Nanobody design against YtxJ

The target is YtxJ, a redox-active protein of the bacillithiol system from Bacillaceae.

Target sequence, possibly a single domain of the protein: MIKLISSEREWEELIQEQTTFFVLKHSLTCPISSNAKREYERFSEKSETPCYLLHVQEARQLSNLIQTKYKVRHESPQALCFKQKKAVWHASHHNITEKALQNVVKEL

Starting nanobody sequence: EVQLVESGGGLVQPGGSLRLSCTASGMKYERYLIGWYRQAPGNQRELAATIFSLGNTDYADSVKGRFTISRDKNTVYLQMNSLKPEDTAVYYCHLVVIIGALNYTEYWGQGTQVTVSS

Modelled complex:
């Protein structure tokens, strides 16, 4: 199940509680995002790795924090994988596929 | 049963100003984005400006500093200053209602023409 996060406080709790997780940055104003959302949803239904989502327009401060703290240029849609408090993988736009996400889990 | 009614379009000289309004009737939700997309002839529809119900705004680079979006209850306004011929387009009110992480609904207005011509 995909869980919504919106705030820096929710992020800090997540980082402390989860060793490995995915997050999708999803834009509500970008028409391309629906394919990435569908791919991510399919992945999340089959994966034991926790899956999170933020809406960029609602969670702008959190989205910016992810870019600045972890040095990953912001894009939307963008999927990231975190392991042990570090961003270890990311992909954007049409590169966000169920297969790509599955391959990340395989290499953890 | 959300309906979007736009007004305020028209013909204006370069350098002039227009103010668009969009009223969302039947609006019962607290978490939403409302704003404006525009489509010039031969182009894809593109974001001009949007405002989240809790105040965050986004603008296309092409309108920053010239356009200002604001909201009063269920009416959103787009103040368009220093208008250029390239701002000529049909402007569509756009509403996104956020229900959950995977659930949101989009609504579009019928559009209002803005023409900037000398």
């Amino acid at each position: 199940m995909i869980k919504l996060i919106s705030s820096e406080r929710e992020w800090e709790e997540l980082i402390q509680e989860q060793t490995t997780f995915f997050v999708l940055k999803h834009s509500l104003t970008c028409p391309i995002s629906s394919n990435a959302k569908r791919e991510y949803e399919r992945f999340s239904e089959k994966s034991e790795t926790p899956c999170y989502l933020l809406h960029v327009q609602e969670a702008r401060q959190l989205s910016n924090l992810i870019q600045t703290k972890y040095k990953v240029r912001h894009e939307s849609p963008q999927a990231l994988c975190f392991k042990q408090k570090k961003a270890v993988w990311h992909a954007s736009h049409h590169n966000i596929t169920e297969k790509a996400l599955q391959n990340v889990v395989k290499e953890l | 049963e959300v309906q979007l009614v736009e007004s305020g379009g028209g013909l204006v000289q370069p350098g002039g100003s227009l103010r668009l309004s969009c009223t969302a009737s039947g609006m019962k939700y607290e978490r939403y984005l409302i704003g404006w997309y525009r489509q010039a002839p031969g182009n894809q529809r593109e974001l001009a400006a949007t405002i989240f119900s809790l105040g965050n705004t986004d603008y296309a680079d092409s309108v920053k500093g010239r356009f200002t979006i604001s909201r009063d209850k269920n009416t959103v306004y787009l103040q368009m200053n220093s208008l250029k011929p390239e701002d000529t387009a049909v402007y569509y009110c756009h509403l996104v209602v956020i229900i959950g992480a995977l659930n949101y609904t989009e609504y579009w207005g019928q559009g209002t023409q803005v023409t900037v011509s000398s």

The site on the target consists mostly of loops, including Ile2 to Leu4, Leu28, Thr29 and Gln57 to Ala59. Target strands contribute His26, Leu53 and His55, and target helices contribute the charged Lys37, Glu41 and Arg60.

All structures and binding effects here are computed, not measured, and may be mistaken. Residues are numbered sequentially along each chain, without an antibody numbering scheme. Each step makes substitutions in the template, the best design so far, and is judged against it.

1. Q: Binder Ala101, in CDR3, rests against target Leu4 and makes a backbone hydrogen bond to target His55. What does Ala101Glu do? A: Predicted affinity is lower, and the starting design remains the template. The variant has no reliable bound position, so its contacts are unknown. A long, charged side chain may be a poor match for the nonpolar surface around target Leu4.

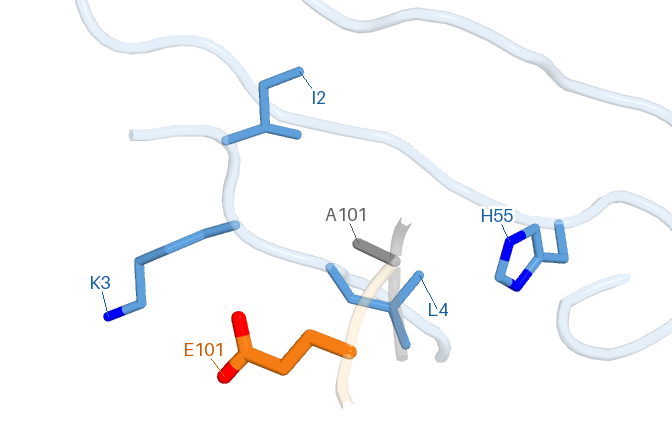
Ala101Glu, with the old side chain in gray, the new one in orange, and target Ile2, Lys3, Leu4 and His55 in blue. These views use one predicted model apiece and draw its polar contacts as dashes; the text follows the consensus of the predictions, so the two can differ.

2. Q: Binder Arg31, in CDR1, forms a salt bridge with target Glu58. Binder Asn56, in CDR2, hydrogen-bonds to the backbone of target Gln57 and lies against target Arg60. How does Arg31Glu/Asn56Gln fare? A: The pair gives lower predicted affinity, and its placement is uncertain. Reversing the charge could repel target Glu58, while the longer amide could overshoot its backbone partner, but this step cannot separate the two effects.

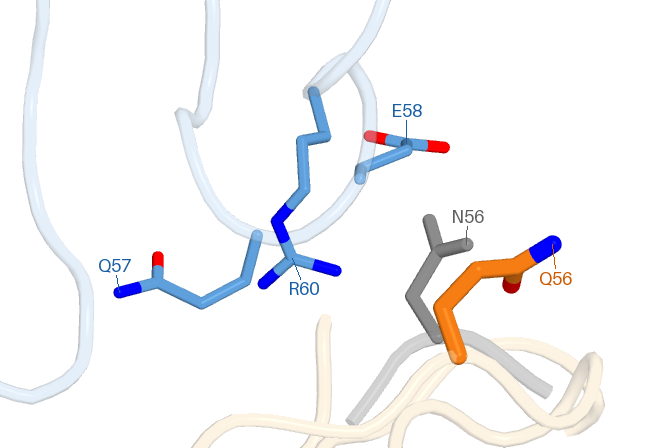
Asn56Gln near target Gln57, Glu58 and Arg60, with the variant superimposed on the template's pose.

3. Q: Arg31Leu puts an uncharged side chain where the binder's arginine pairs with target Glu58. What follows? A: Predicted affinity is lower, with no dependable model of the complex. Both replacements tried here remove the positive charge, which suggests that the salt bridge is useful.

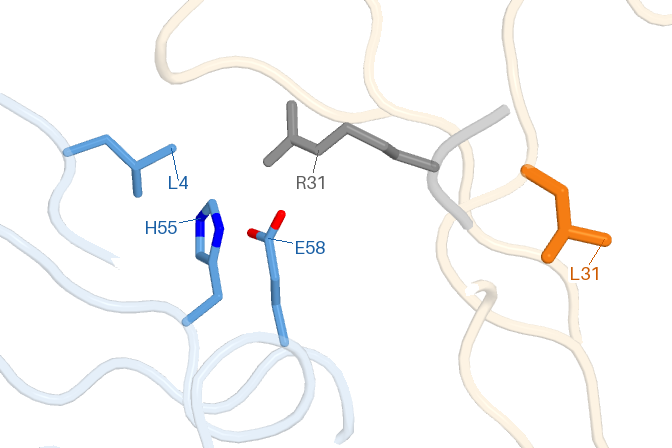
Arg31Leu near target Leu4, His55 and Glu58, with the variant overlaid on the template's pose.

4. Q: Ala101Tyr exchanges the binder's methyl group beside target Leu4 and His55 for an aromatic ring. How does it compare with the template? A: Its predicted affinity is lower, and no clear binding arrangement emerges. Since neutral tyrosine loses ground as glutamate does, size may matter here apart from charge.

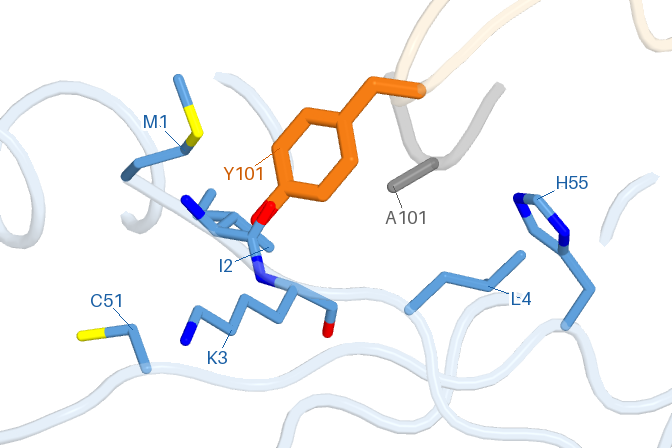
Ala101Tyr placed on the template's pose, with target residues including Ile2, Leu4, Cys51 and His55.

5. Q: Binder Phe52, in CDR2, lies against target Glu58. What comes of adding a hydroxyl through Phe52Tyr? A: The result is lower predicted affinity. The variant cannot be placed with confidence, so contacts offer no explanation. The hydroxyl might crowd the target loop or be buried without a partner.

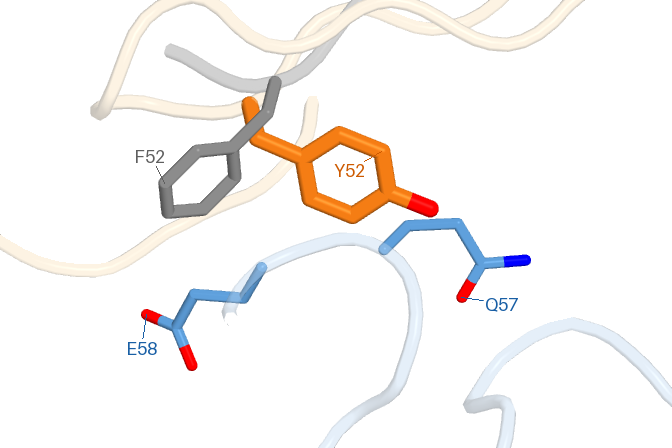
Phe52Tyr beside target Gln57 and Glu58.

6. Q: In the binder's CDR3, Ala101 meets target Leu4 and His55, while Tyr104 leans on target Leu28. What is the effect of Ala101Val/Tyr104Arg? A: Predicted affinity is lower, and the bound geometry is unresolved. Branched valine may be too bulky, or arginine may bring a positive charge too close to target Lys37. Either substitution could be responsible.

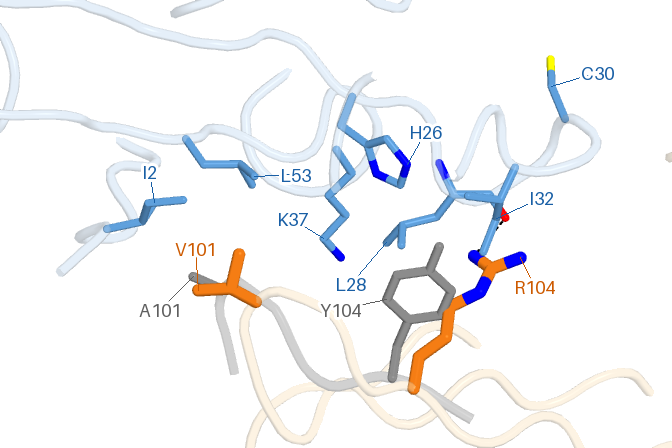
Ala101Val/Tyr104Arg among target residues including Ile2, His26, Leu28, Lys37 and Leu53.

7. Q: Binder Leu54, in CDR2, has no lasting contact with the target. What happens with Leu54Asn? A: Predicted affinity is much higher, and this variant becomes the template. Binder Asn54 hydrogen-bonds to the backbone of target Glu58, as binder Asn56 now does too. Binder Ile98 gains contact with target His55 and binder Tyr104 bonds to target Ser34, although binder Ala101 loses its backbone bond to target His55. The likely benefit is that an amide of about leucine's size can engage exposed backbone, helping to fasten CDR2 along the target loop.

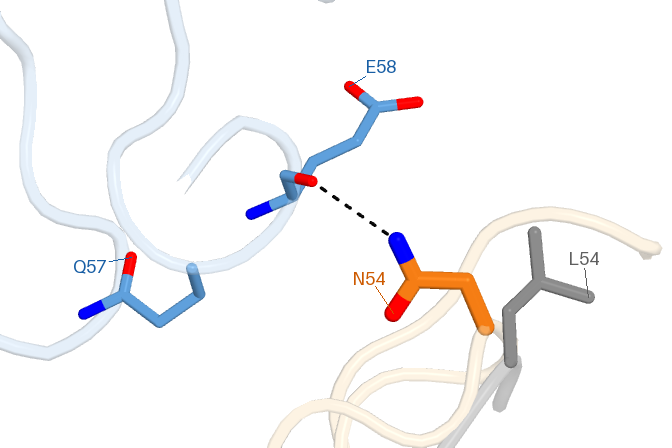
Leu54Asn beside target Gln57 and Glu58.

8. Q: Binder Leu33, in CDR1, touches target Leu28 and Gln57. Binder Tyr104 sits against target His26 and Leu28 and hydrogen-bonds to target Ser34. What does Leu33Ile/Tyr104Gly do? A: Predicted affinity is much lower, with no trustworthy pose. Glycine removes the whole ring and may loosen CDR3, while isoleucine moves a branch closer to the backbone. Their shares in the loss are unknown.

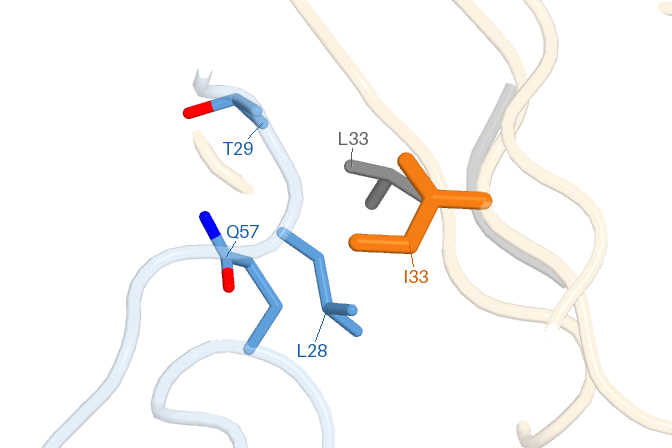
Leu33Ile with target Leu28, Thr29 and Gln57.

9. Q: Binder Asn54 hydrogen-bonds to the backbone of target Glu58. How does Asn54His, another polar choice, fare? A: It has much lower predicted affinity and no well-defined position on the target. Histidine can form hydrogen bonds, but its ring probably cannot reproduce the reach and angle of the small amide.

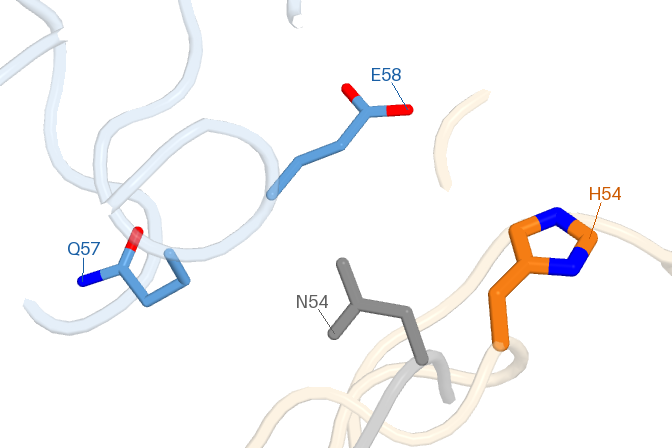
Asn54His beside target Gln57 and Glu58.

10. Q: Asn54Arg replaces the binder amide that bonds to the backbone of target Glu58 with a positively charged group. What is the outcome? A: Predicted affinity is far lower, and the complex is not reliably modelled. A nearby acid does not guarantee a salt bridge. Compared with leucine, histidine and arginine, asparagine seems to succeed by placing a compact polar group against the backbone.

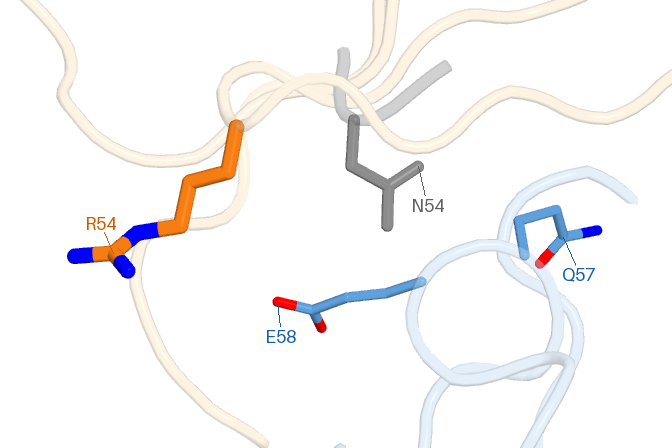
Asn54Arg beside target Gln57 and Glu58.

11. Q: In CDR2, binder Asp58 forms a salt bridge with target Arg60, and binder Asn54 bonds to the backbone of target Glu58. What about Asn54Arg/Asp58Glu? A: The combination has much lower predicted affinity and no convincing placement. Asn54Arg alone already causes a large loss, so little can be learned about the longer acid.

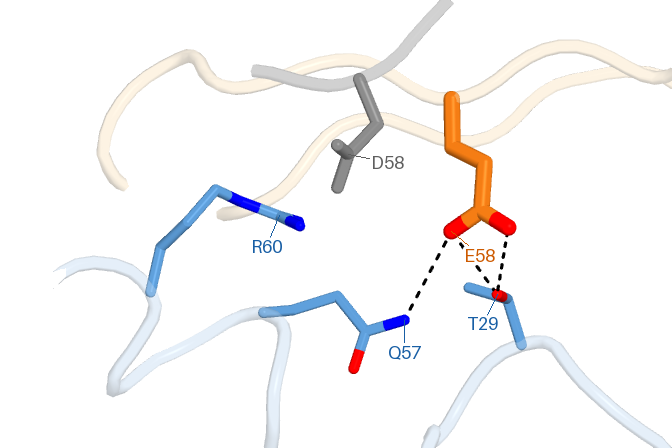
Binder substitution Asp58Glu with target Thr29, Gln57 and Arg60.

12. Q: Leu33Ser puts a small polar residue where the binder's leucine meets target Leu28 and Gln57. What changes? A: Predicted affinity is lower. Serine makes no consistent target contact, and the binder loses its salt bridge to target Arg60 and its hydrogen bonds to target Lys37 and Ser34. New contacts elsewhere, including binder Leu47 against target Thr29, apparently do not make up for the missing packing and bonds.

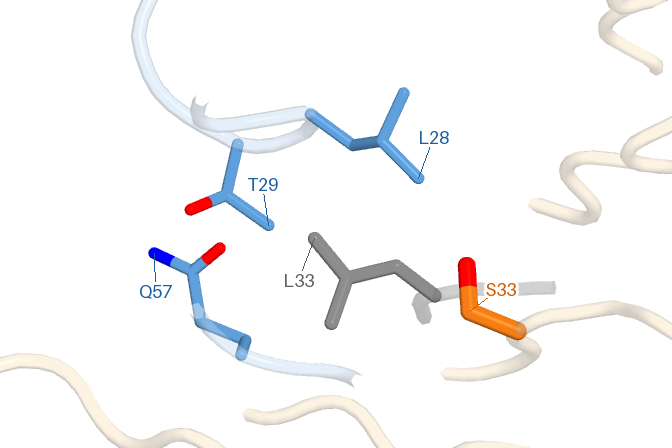
Leu33Ser with target Leu28, Thr29 and Gln57.

13. Q: Binder Val96, in CDR3, only grazes target Leu28 in this template. What does Val96Ala do? A: The variant has lower predicted affinity. Alanine has no stable contact, binder Leu33 leaves target Leu28 and Gln57, and binder framework residue Tyr37 loses its bond to the backbone of target Thr29. Binder Asp58 picks up contacts with target Thr29 and Gln57. This rearrangement suggests that valine helps position its neighbours despite its light direct contact.

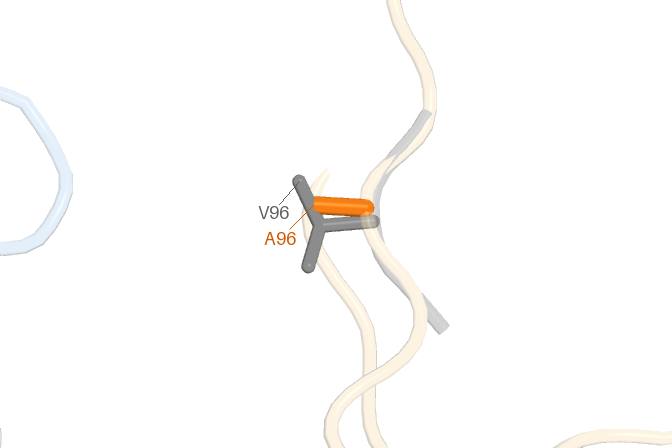
Val96Ala, with the template overlaid on the new pose and no target residue near enough to draw.

14. Q: Leu33Lys gives the binder a long, charged side chain in place of the leucine touching target Leu28 and Gln57. How does it fare? A: Predicted affinity comes out lower. Lysine keeps the contact with target Leu28 but not Gln57. The binder gains some packing elsewhere but loses its hydrogen bonds to target Lys37 and Ser34. A flexible chain probably fills this space less well than branched leucine.

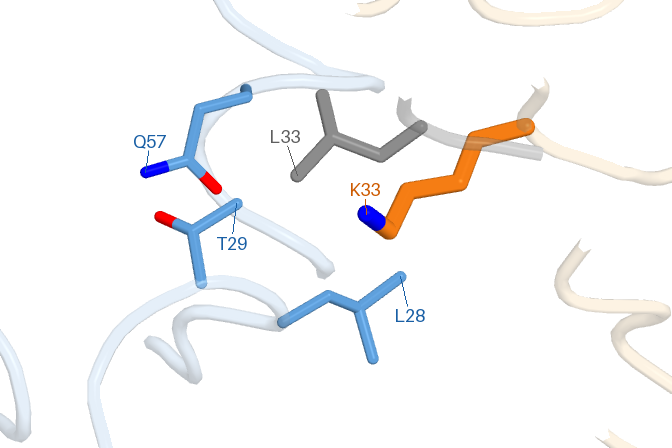
Leu33Lys with target Leu28, Thr29 and Gln57.

15. Q: Binder Tyr104 contacts target His26 and Leu28 and hydrogen-bonds to target Ser34. What is the effect of Tyr104Glu? A: Predicted affinity is higher, so the substitution joins Leu54Asn in the template. Glutamate still lies against target His26 and Leu28. It trades the bond to target Ser34 for a hydrogen bond to target His26 and a salt bridge with target Lys37. Its carbon stem appears to preserve enough packing while its charge complements the lysine.

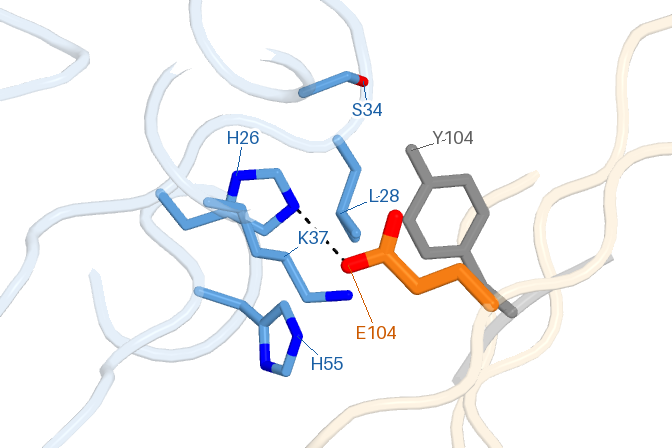
Tyr104Glu with target His26, Leu28, Ser34, Lys37 and His55.

16. Q: Binder Leu102, in CDR3, rests on target Ile2 and makes a backbone hydrogen bond to target Lys37. What follows from Leu102Asp? A: Predicted affinity is much lower. Aspartate only brushes target Lys37 and Glu41. Despite some new packing elsewhere, the binder loses contacts that include its salt bridge to target Arg60 and its hydrogen bond to target His26. The short acid probably cannot cover target Ile2 and may be repelled by target Glu41.

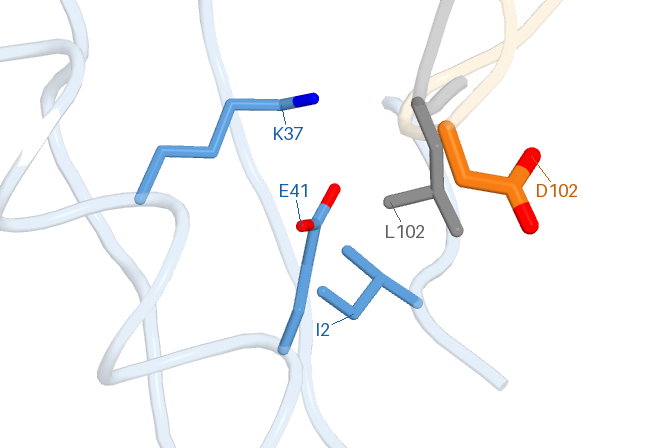
Leu102Asp with target Ile2, Lys37 and Glu41.

17. Q: In CDR3, binder Ile98 touches target Leu28 and His55, while binder Glu106 has no persistent contact. What does Ile98Val/Glu106His do? A: The pair gives higher predicted affinity, and both substitutions enter the template. Valine keeps isoleucine's partners, and histidine lightly touches target Leu28. Binder Ala101 gains contact with target Ile2 and recovers its backbone bond to target His55, while binder Leu102 settles against target Lys37. CDR3 may be seated more snugly, but neither substitution can be credited alone.

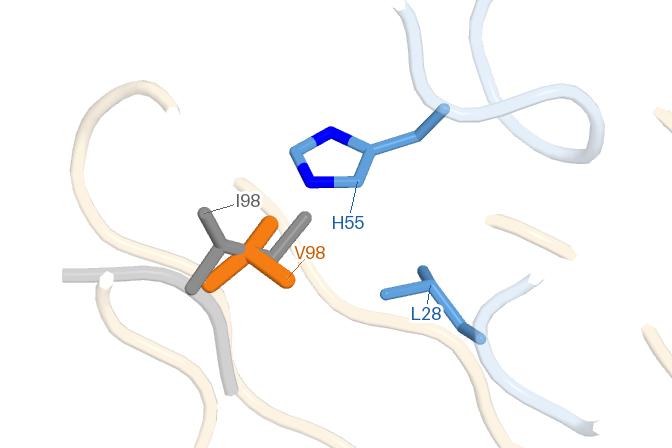
Ile98Val with target Leu28 and His55.

18. Q: Leu33Val shortens the binder side chain that meets target Leu28 and Gln57 while keeping it nonpolar. What is the result? A: Predicted affinity is lower. Valine touches target Leu28 but no longer reaches target Gln57. Serine and lysine lose that contact too, so leucine's advantage may lie in spanning both residues.

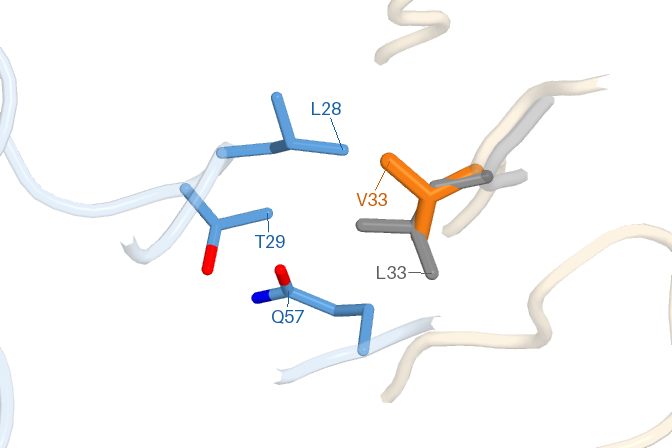
Leu33Val with target Leu28, Thr29 and Gln57.

19. Q: Binder Ala101 now sits among target Ile2, Leu4 and Leu53, with a backbone hydrogen bond to target His55. How does Ala101Tyr fare in this template? A: It gives lower predicted affinity. Tyrosine retains target Ile2 and Leu53, but exchanges target Leu4 and His55 for contact with target Glu41 and a backbone bond to target Lys37. Binder Val98 loses target His55, and binder Leu102 loses its packing against target Ile2 and Lys37. The ring seems to displace the loop, consistent with the losses whenever this position is enlarged.

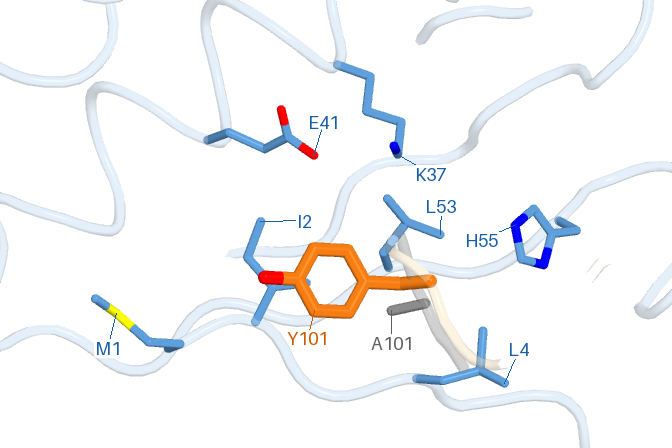
Ala101Tyr among target residues including Ile2, Leu4, Lys37, Glu41, Leu53 and His55.

The best design is the template from step 17. It carries Leu54Asn/Ile98Val/Tyr104Glu/Glu106His, and its predicted affinity is much higher than that of the starting design, with a confidently modelled interface.

Final nanobody sequence: EVQLVESGGGLVQPGGSLRLSCTASGMKYERYLIGWYRQAPGNQRELAATIFSNGNTDYADSVKGRFTISRDKNTVYLQMNSLKPEDTAVYYCHLVVVIGALNETHYWGQGTQVTVSS

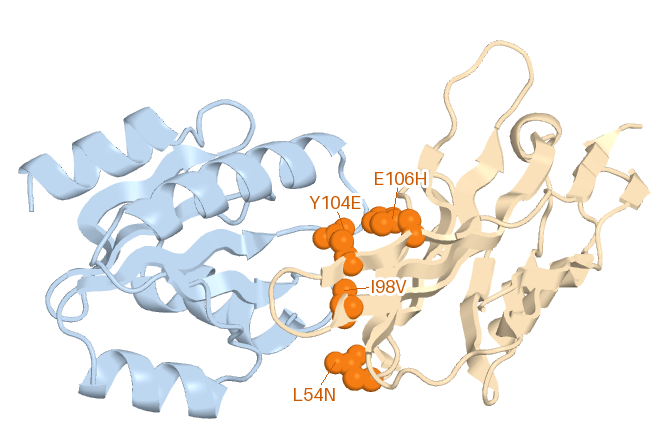
The whole final complex, with the target in pale blue, the binder in pale orange, and side chains that differ from the start as orange spheres.

Along the target stretch from Gln57 to Arg60, the predictions favor short amides that hydrogen-bond to the backbone, supplied by binder Asn54 and Asn56, with binder Phe52 packed alongside. Complementary charges accompany them: binder Arg31 pairs with target Glu58, and binder Asp58 with target Arg60.

Around target Leu28, the predictions favor nonpolar packing from binder Leu33, Val96 and Val98, while binder Tyr37 and Leu47 hold the neighbouring target Thr29. In the binder's CDR3, they favor a small Ala101 against the patch of target Ile2, Leu4 and Leu53, a hydrophobic Leu102 beside it, and an acidic Glu104 facing target His26 and Lys37.

The binder changes they disfavor are enlarging Ala101 or Asn54, removing the charge of Arg31, adding a hydroxyl to Phe52, replacing Leu33 with a shorter or charged residue, trimming Val96, and putting an acid in place of Leu102.